Q: What surface of the target, a four-helix bundle protein from Cytophagaceae, does the binder cover?

A: A mostly helical patch, formed by one stretch near the start of the chain and another near its end. All structures and outcomes here are computed; none comes from an experiment.

Q: Here is the target: MKKKERKVEDLLVWQQAISVTNAIYLHFNSLQDFGFRNQIQRAAVSVSNNIAEGFYRKSDREFKRFLTIALGSMGELKSMLILAVHLKYISGTLQSILTDQLNQIGKMINSLINYLGREIERSK

And the starting 66-residue binder, our first lead: MSEERRRTIERVVERVLRERGIDLEEQVFWVEAAADDEPGFREVLFIDEEEFERIVRRVAERLLRE

Co-folded model of the target and the binder:
């Protein structure tokens, strides 16, 4: 393969999205509120899946679009984590840890969006 | 990873830490996000998370000793 054959699993932000998804599964897999569990786990998977789908698009503009969708799923996750504390499904400590990780991922996604914007302008 | 790529990543990390301050909290991935306007940012996008963390902490420890 050529030296530019990058895979999404090489992307640092994707690795971090997988890491937080693993944490969501770990802490919610035994939750008996199956509706809540399925929703939060789906939102977590959506983050990494949208990063991956955008990554394999042929266009930086399309990549940015999918990264924006991933940010929406990040918002859903953060909202559900707050609710999980109110419902006593997780501790405030765990909610804080996971939210800090999600905030860093969000910043990394925004930085990638900004970088792609500059690359689009440079390629005119 | 090539030695040239590693040096590039180290320079980017060092510039970020000098400019934004050193934070040795548990999570270091904010450094990648803070580097988005740096030459060499593309190299930081594609690195293993464990290696990135090692680089950030090593550079941070070095700067704190200066």
């Amino acid at each position: 393969m050529k030296k530019k054959e990058r895979k999404v699993e090489d992307l640092l932000v994707w690795q971090q999205a997988i890491s937080v998804t693993n944490a969501i599964y770990l802490h919610f897999n035994s939750l008996q509120d199956f509706g809540f569990r399925n929703q939060i786990q789906r939102a977590a998977v959506s983050v990494s899946n949208n990063i991956a789908e955008g990554f394999y698009r042929k266009s930086d503009r399309e990549f940015k679009r999918f990264l924006t969708i991933a940010l929406g799923s990040m918002g859903e996750l953060k909202s559900m984590l707050i609710l999980a504390v109110h419902l006593k499904y997780i501790s405030g400590t765990l909610q804080s840890i996971l939210t800090d990780q999600l905030n860093q991922i969000g910043k990394m996604i925004n930085s990638l969006i900004n970088y792609l914007g500059r690359e689009i302008e440079r390629s005119k | 990873m090539s030695e040239e790529r590693r040096r590039t990543i180290e320079r980017v990390v060092e510039r970020v830490l000098r400019e934004r301050g050193i934070d040795l909290e548990e999570q270091v991935f904010w450094v990648e996000a803070a580097a988005d306007d740096e030459p060499g940012f593309r190299e930081v996008l594609f690195i293993d998370e464990e290696e990135f963390e090692r680089i950030v902490r090593r550079v941070a420890e070095r700067l704190l000793r200066e």

Describe how A33Y/D36Y binds compared with that design.

A: It is predicted to bind far more weakly, with no reliable pose. In the binder's second helix, Ala33 lies against target Lys107 and Met108, and Asp36 hydrogen-bonds to target Ser111. Two large rings may crowd this close approach.

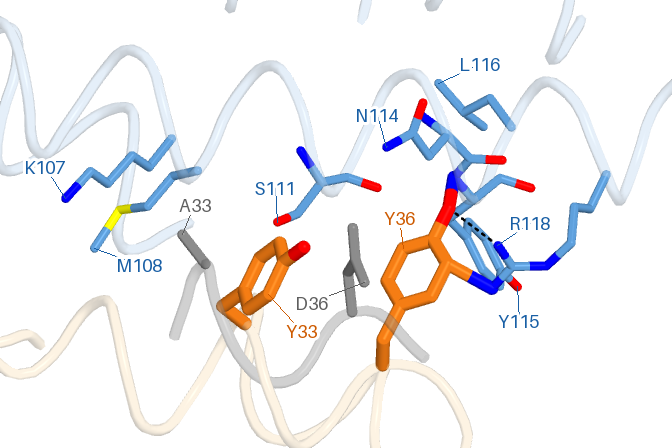
A33Y/D36Y near target Lys107, Met108 and Ser111, with old side chains gray, new ones orange and target residues blue. The close-ups each come from a single predicted structure, whose polar contacts are dashed; only those that persist from model to model count as bonds in the text.

Q: Does F41I/R42T make the binder less sticky?

A: Yes, much less in the prediction, which finds no convincing placement. In the binder's third helix, Phe41 rests on target Tyr115 and Arg42 grazes it. The replacements are shorter and beta-branched, which may cost both reach and helix stability.

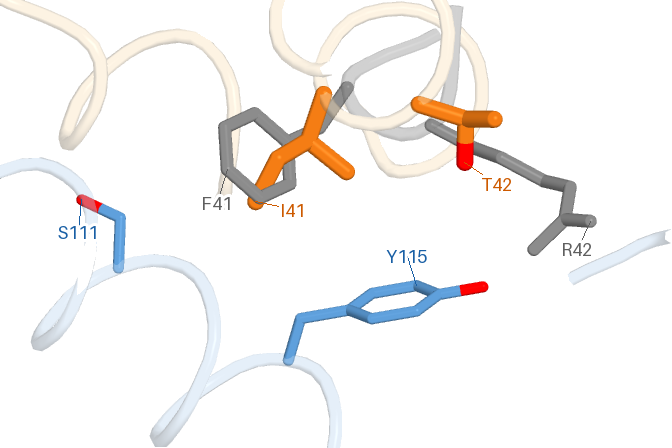
F41I/R42T beside target Ser111 and Tyr115.

Q: Does Q27Y/D36S do anything to binding?

A: It sharply weakens predicted binding and leaves the pose uncertain. Binder loop residue Gln27 lies against target Gln104, where tyrosine may be too bulky, and serine may fall short of Asp36's bond to target Ser111.

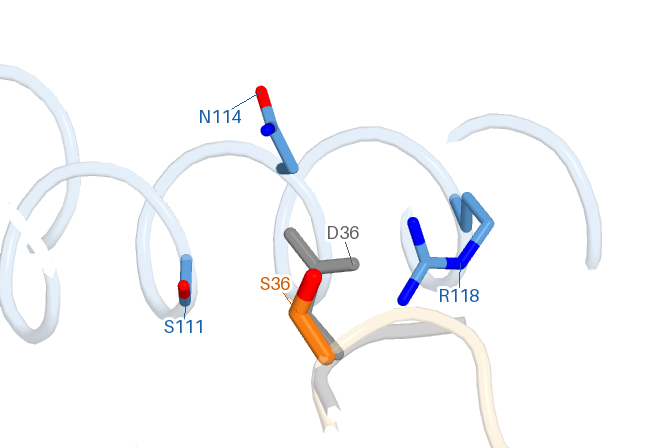
D36S with target Ser111, Asn114 and Arg118.

Q: Which binds more tightly, R5Y/F29Y or the current lead?

A: The lead, by a wide predicted margin; the variant has no dependable pose. Replacing Arg5 in the binder's first helix removes a positive charge near target Arg6, which might seem helpful. But binder Phe29 packs against target Leu12 and Gln16, where an added hydroxyl could be awkward to bury.

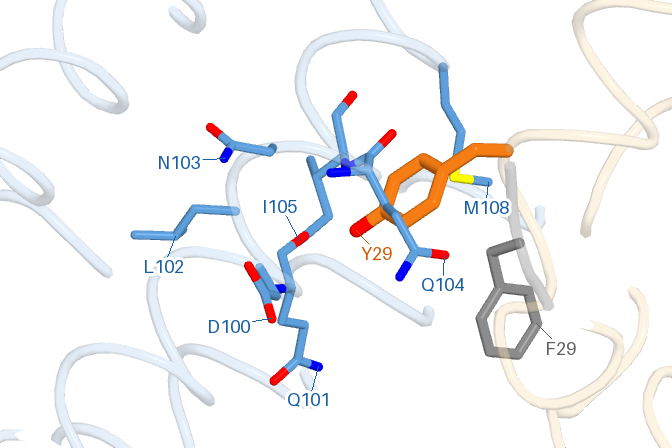
F29Y superimposed near target Gln104 and Met108.

Q: How does L45I/F46W compare with the lead?

A: Modelled binding is far weaker, without a settled position. Binder Leu45 contacts target Leu112 and Tyr115 and forms a backbone hydrogen bond with target Leu12. The next loop residue, Phe46, nestles among target Arg6, Asp10, Leu11 and Phe55. Different branching or a larger ring could spoil that fit.

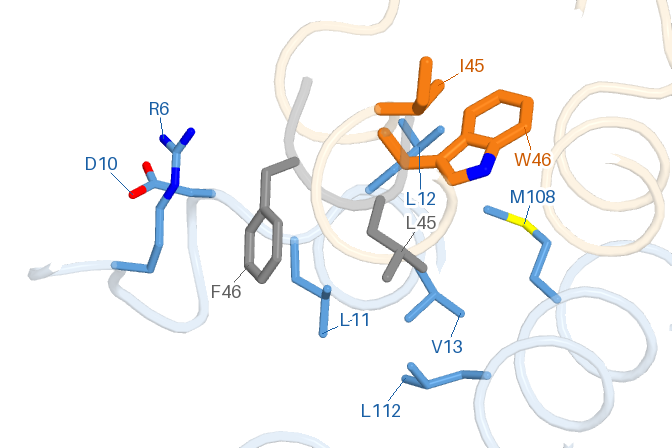
L45I/F46W superimposed near target Arg6, Leu11 and Leu112.

Q: Is D48N/E49P less sticky?

A: Yes, far less by prediction, and its placement is unclear. Binder loop residue Asp48 only brushes the target, but Glu49, in the fourth helix, hydrogen-bonds to target Gln15 through its backbone and also to target Gln16. Proline has neither a backbone NH nor a polar side chain to offer.

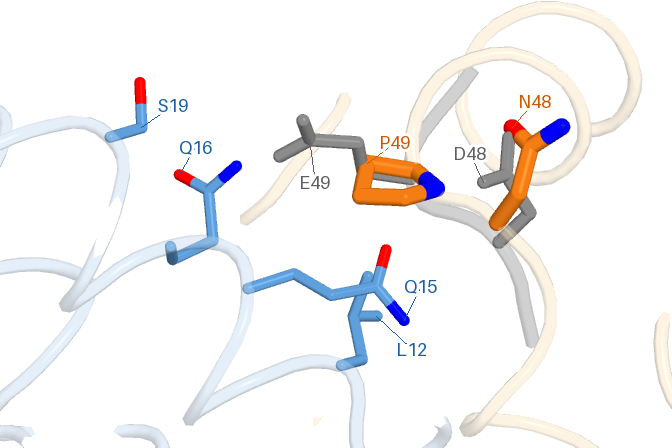
D48N/E49P superimposed near target Gln15 and Gln16.

Q: Does F29D/R42T affect binding?

A: It is expected to weaken it greatly, and no firm pose emerges. Aspartate puts a charge where Phe29 covers target Leu12, a plausible penalty, though the loss of Arg42 beside target Tyr115 could also matter.

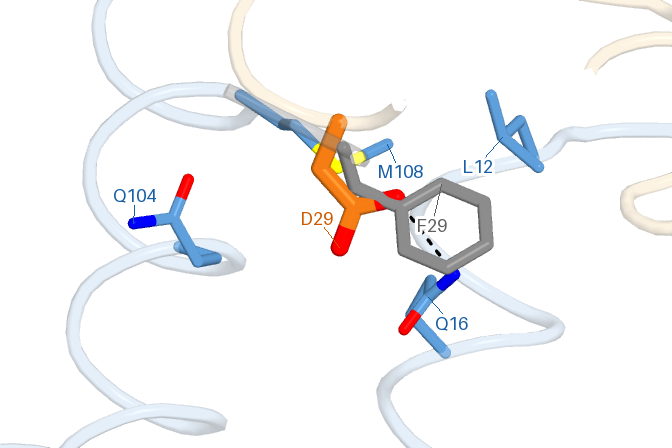
F29D with target Leu12, Gln16 and Met108.

Q: Between R5P/V28A and the lead, which holds tighter?

A: The lead, by far, in the prediction; the variant cannot be placed reliably. Contacts explain little, since binder Val28 has no lasting partner on the target and Arg5 merely sits near a like charge. Proline in one helix and lost bulk in another may disturb the binder's fold.

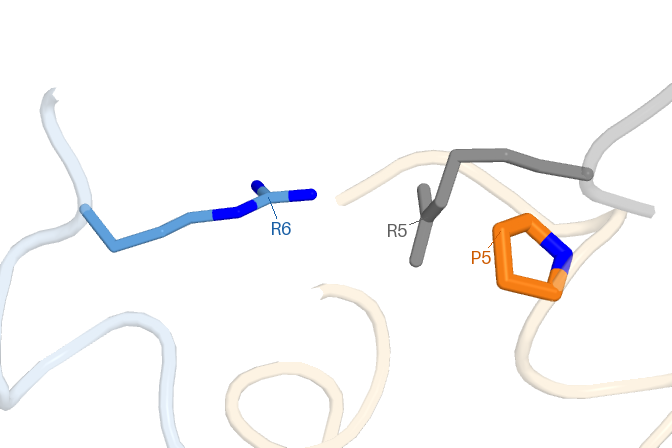
R5P superimposed near target Arg6.

Q: Describe the binding of F41L/E49D.

A: It is computed to be much weaker, again without a trustworthy pose. Both changes look mild, but leucine lacks the ring that meets target Tyr115, and the shorter aspartate may miss target Gln16.

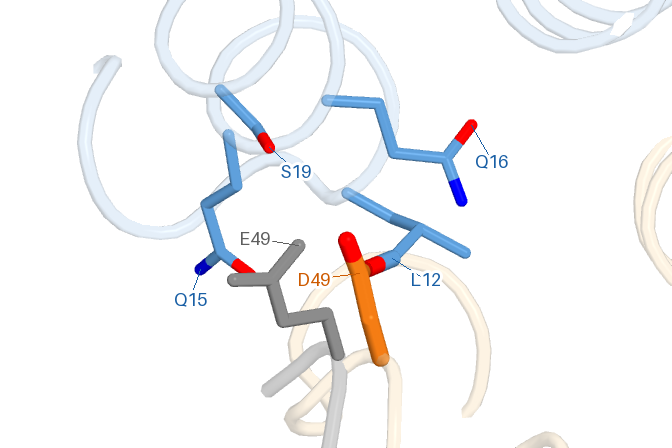
F41L/E49D at position 49, beside target Gln15 and Gln16.

Q: Does E32F/F46Y make it less sticky?

A: No, it is predicted to be stickier, and it becomes the current lead. Binder Glu32 lies against target Leu12 and Met108; phenylalanine keeps those neighbours and probably suits their greasy side chains better. Tyr46 retains Phe46's partners. Binder Ile47 gains packing against target Leu12, while Ala33 loses target Met108. Neither change can be credited separately.

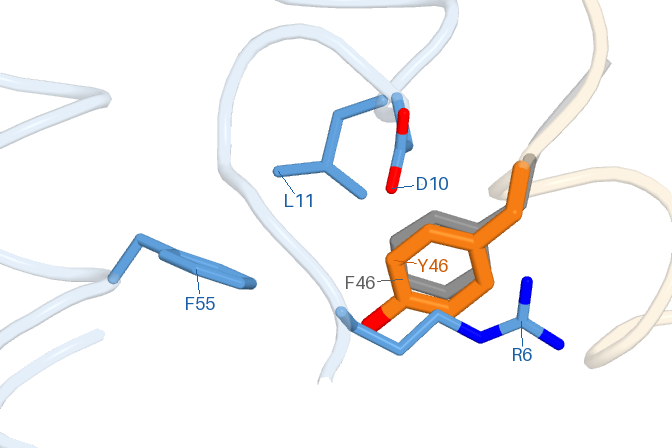
F46Y among target Arg6, Asp10, Leu11 and Phe55.

Q: Does D37N/F52I make any difference?

A: Yes, predicted binding drops steeply and the pose becomes uncertain. Binder loop residue Asp37 only skims target Arg118, whereas Phe52, in the fourth helix, presses on target Leu12. Isoleucine may leave a gap there.

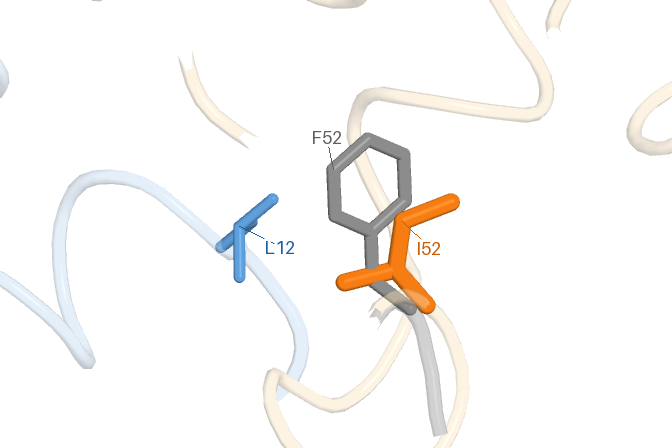
F52I beside target Leu12.

Q: Which binds better, V44I/D48P or the lead?

A: The lead is predicted to, though the gap is not large. Binder position 44 brushes target Leu12 with either side chain, while Pro48 keeps only a light touch on target Gln15. Ile47 loses its packing against Leu12, perhaps because the neighbouring proline reshapes the loop.

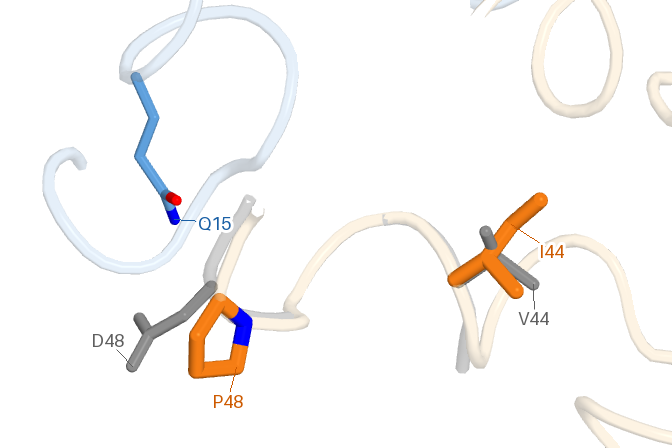
V44I/D48P near target Gln15.

Q: How does D37G/I47Y bind relative to the lead?

A: Far more weakly in the model, with no clear placement. Binder Ile47 packs against target Leu12 while its backbone bonds to target Asp10 and Gln15. Tyrosine might dislodge this arrangement, and glycine might loosen the loop by target Arg118.

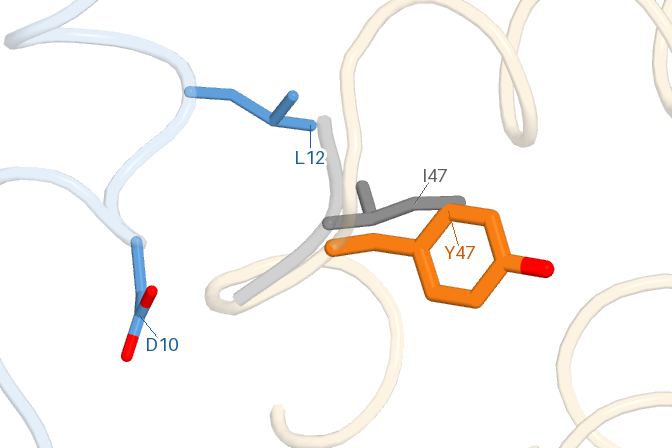
I47Y beside target Asp10 and Leu12.

Q: Is W30E/D36A a less sticky binder?

A: Yes, much less as predicted, despite new salt bridges from binder Glu30 to target Lys107 and binder Asp37 to target Arg118. Trp30 only grazed target Gln104, but Ala36 gives up a hydrogen bond to target Ser111 and its own salt bridge to Arg118. Binder Phe29 shifts from target Leu12 and Gln16 to Gln104 and Lys107, and Leu45 leaves target Tyr115. The new charge pairs apparently cannot compensate.

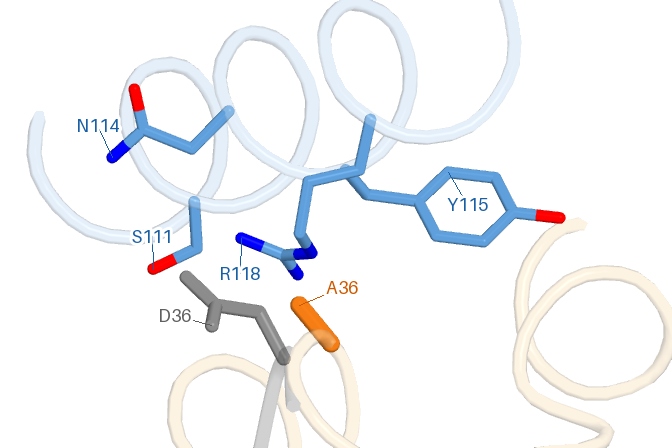
D36A with target Ser111, Asn114 and Arg118.

Q: Does D36E/D37N do anything to binding?

A: Yes, it strengthens predicted binding, and the pair is carried into the lead. The longer Glu36 hydrogen-bonds to target Asn114 as well as Ser111. The salt bridge to target Arg118 goes, but the backbone bond to it stays and Asn37 adds a hydrogen bond. This wider network may explain the gain. It also suggests that F52I caused the earlier loss with D37N, though the surroundings differ.

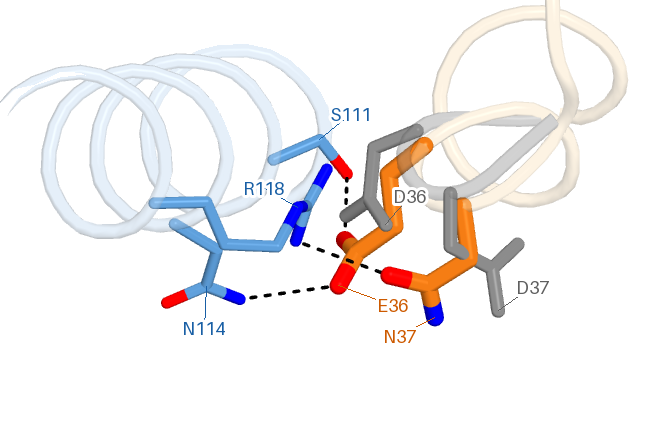
D36E/D37N with target Ser111, Asn114 and Arg118.

Q: Which is tighter, F32P/E36A or the current lead?

A: The lead, by a large computed margin, and the variant docks differently. In the lead, Phe32 covers target Leu12, Val13 and Met108; Pro32 merely brushes target Asp10 and Gln15 and may distort its helix. Ala36 keeps none of Glu36's contacts.

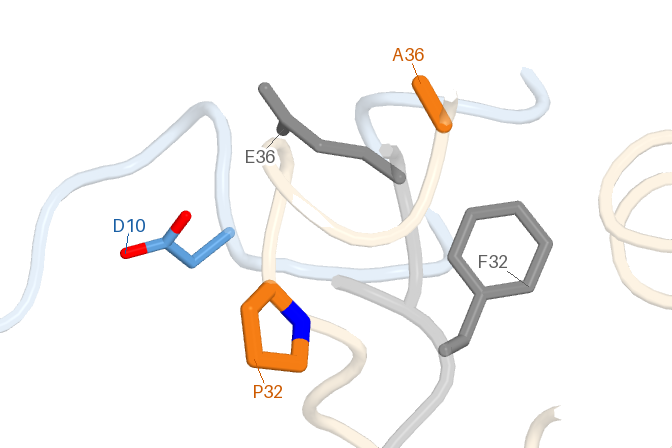
F32P/E36A near target Asp10, with the two binders superimposed.

Q: Describe how F41Y/L45G compares.

A: Predicted binding is far weaker, with no secure pose. Glycine removes the side chain that meets target Leu112 and Tyr115 and tends to destabilize helices. The effect of Tyr41's added hydroxyl cannot be separated from that.

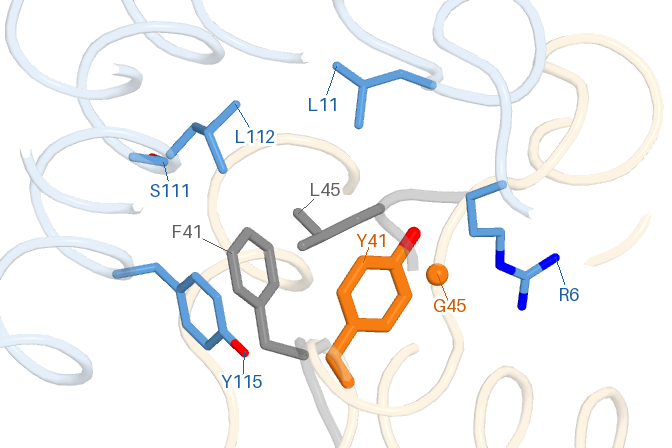
F41Y/L45G superimposed near target Leu112 and Tyr115.

Q: Does Q27L/F32I reduce stickiness?

A: Yes, greatly in the prediction, which yields no credible pose. Leucine cannot make the hydrogen bond Gln27 now forms with target Gln104, and isoleucine may cover the Leu12, Val13 and Met108 patch less well than a flat ring.

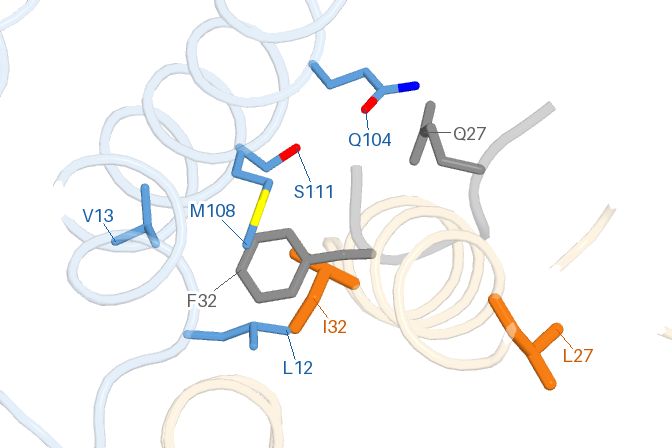
Q27L/F32I with target Leu12, Val13, Gln104 and Met108.

Q: Does I47M/F52W alter binding?

A: Yes, it is predicted to weaken it greatly. Met47 keeps the backbone bonds but no longer packs against target Leu12. Trp52 still touches Leu12, while binder Phe32 loses target Val13. Being hydrophobic seems insufficient here without the matching shape.

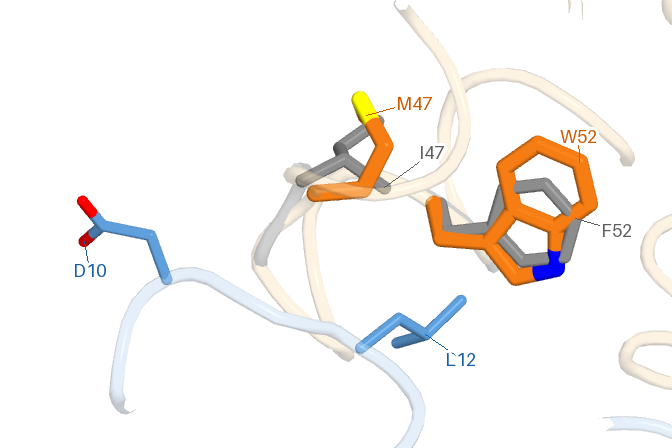
I47M/F52W beside target Asp10 and Leu12.

Q: Which design is best overall?

A: The one carrying E32F/D36E/D37N/F46Y, predicted to bind far better than the start and with a confidently modelled interface: MSEERRRTIERVVERVLRERGIDLEEQVFWVFAAAENEPGFREVLYIDEEEFERIVRRVAERLLRE

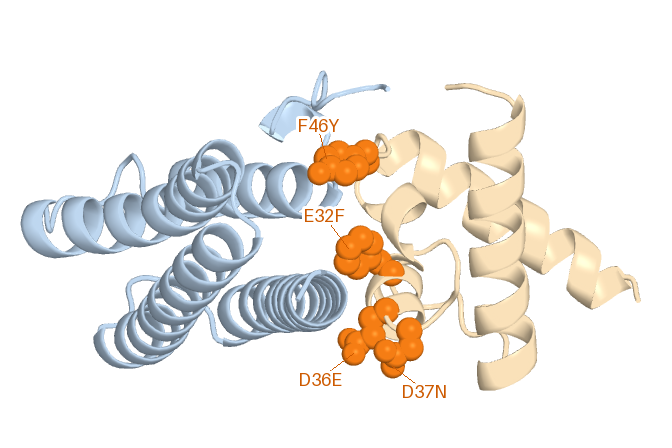
The whole final complex, target pale blue and binder pale orange, with side chains that differ from the start as orange spheres.

Q: What does this target want from a binder?

A: The predictions favor close hydrophobic cover of target Leu12 by binder Phe29, Phe32, Ile47 and Phe52, with Phe32 also reaching target Val13 and Met108. They favor Phe41 and Leu45 against target Tyr115, Tyr46 by target Leu11 and Phe55, and a small Ala33 by target Lys107. Backbone bonds from binder positions 45, 47 and 49 hold target Asp10, Leu12 and Gln15.

Around that core, they favor polar side chains with enough reach: binder Gln27 to target Gln104, Glu36 to Ser111 and Asn114, Asn37 to Arg118, and Glu49 to Gln16. In the final model, binder Arg42 also bonds to target Tyr115 and Glu119.

They argue against prolines in the binder's helices, shortening position 36, resizing the side chains around target Leu12, and trading packing for salt bridges. Since every step pairs two changes, each single-position preference remains an inference.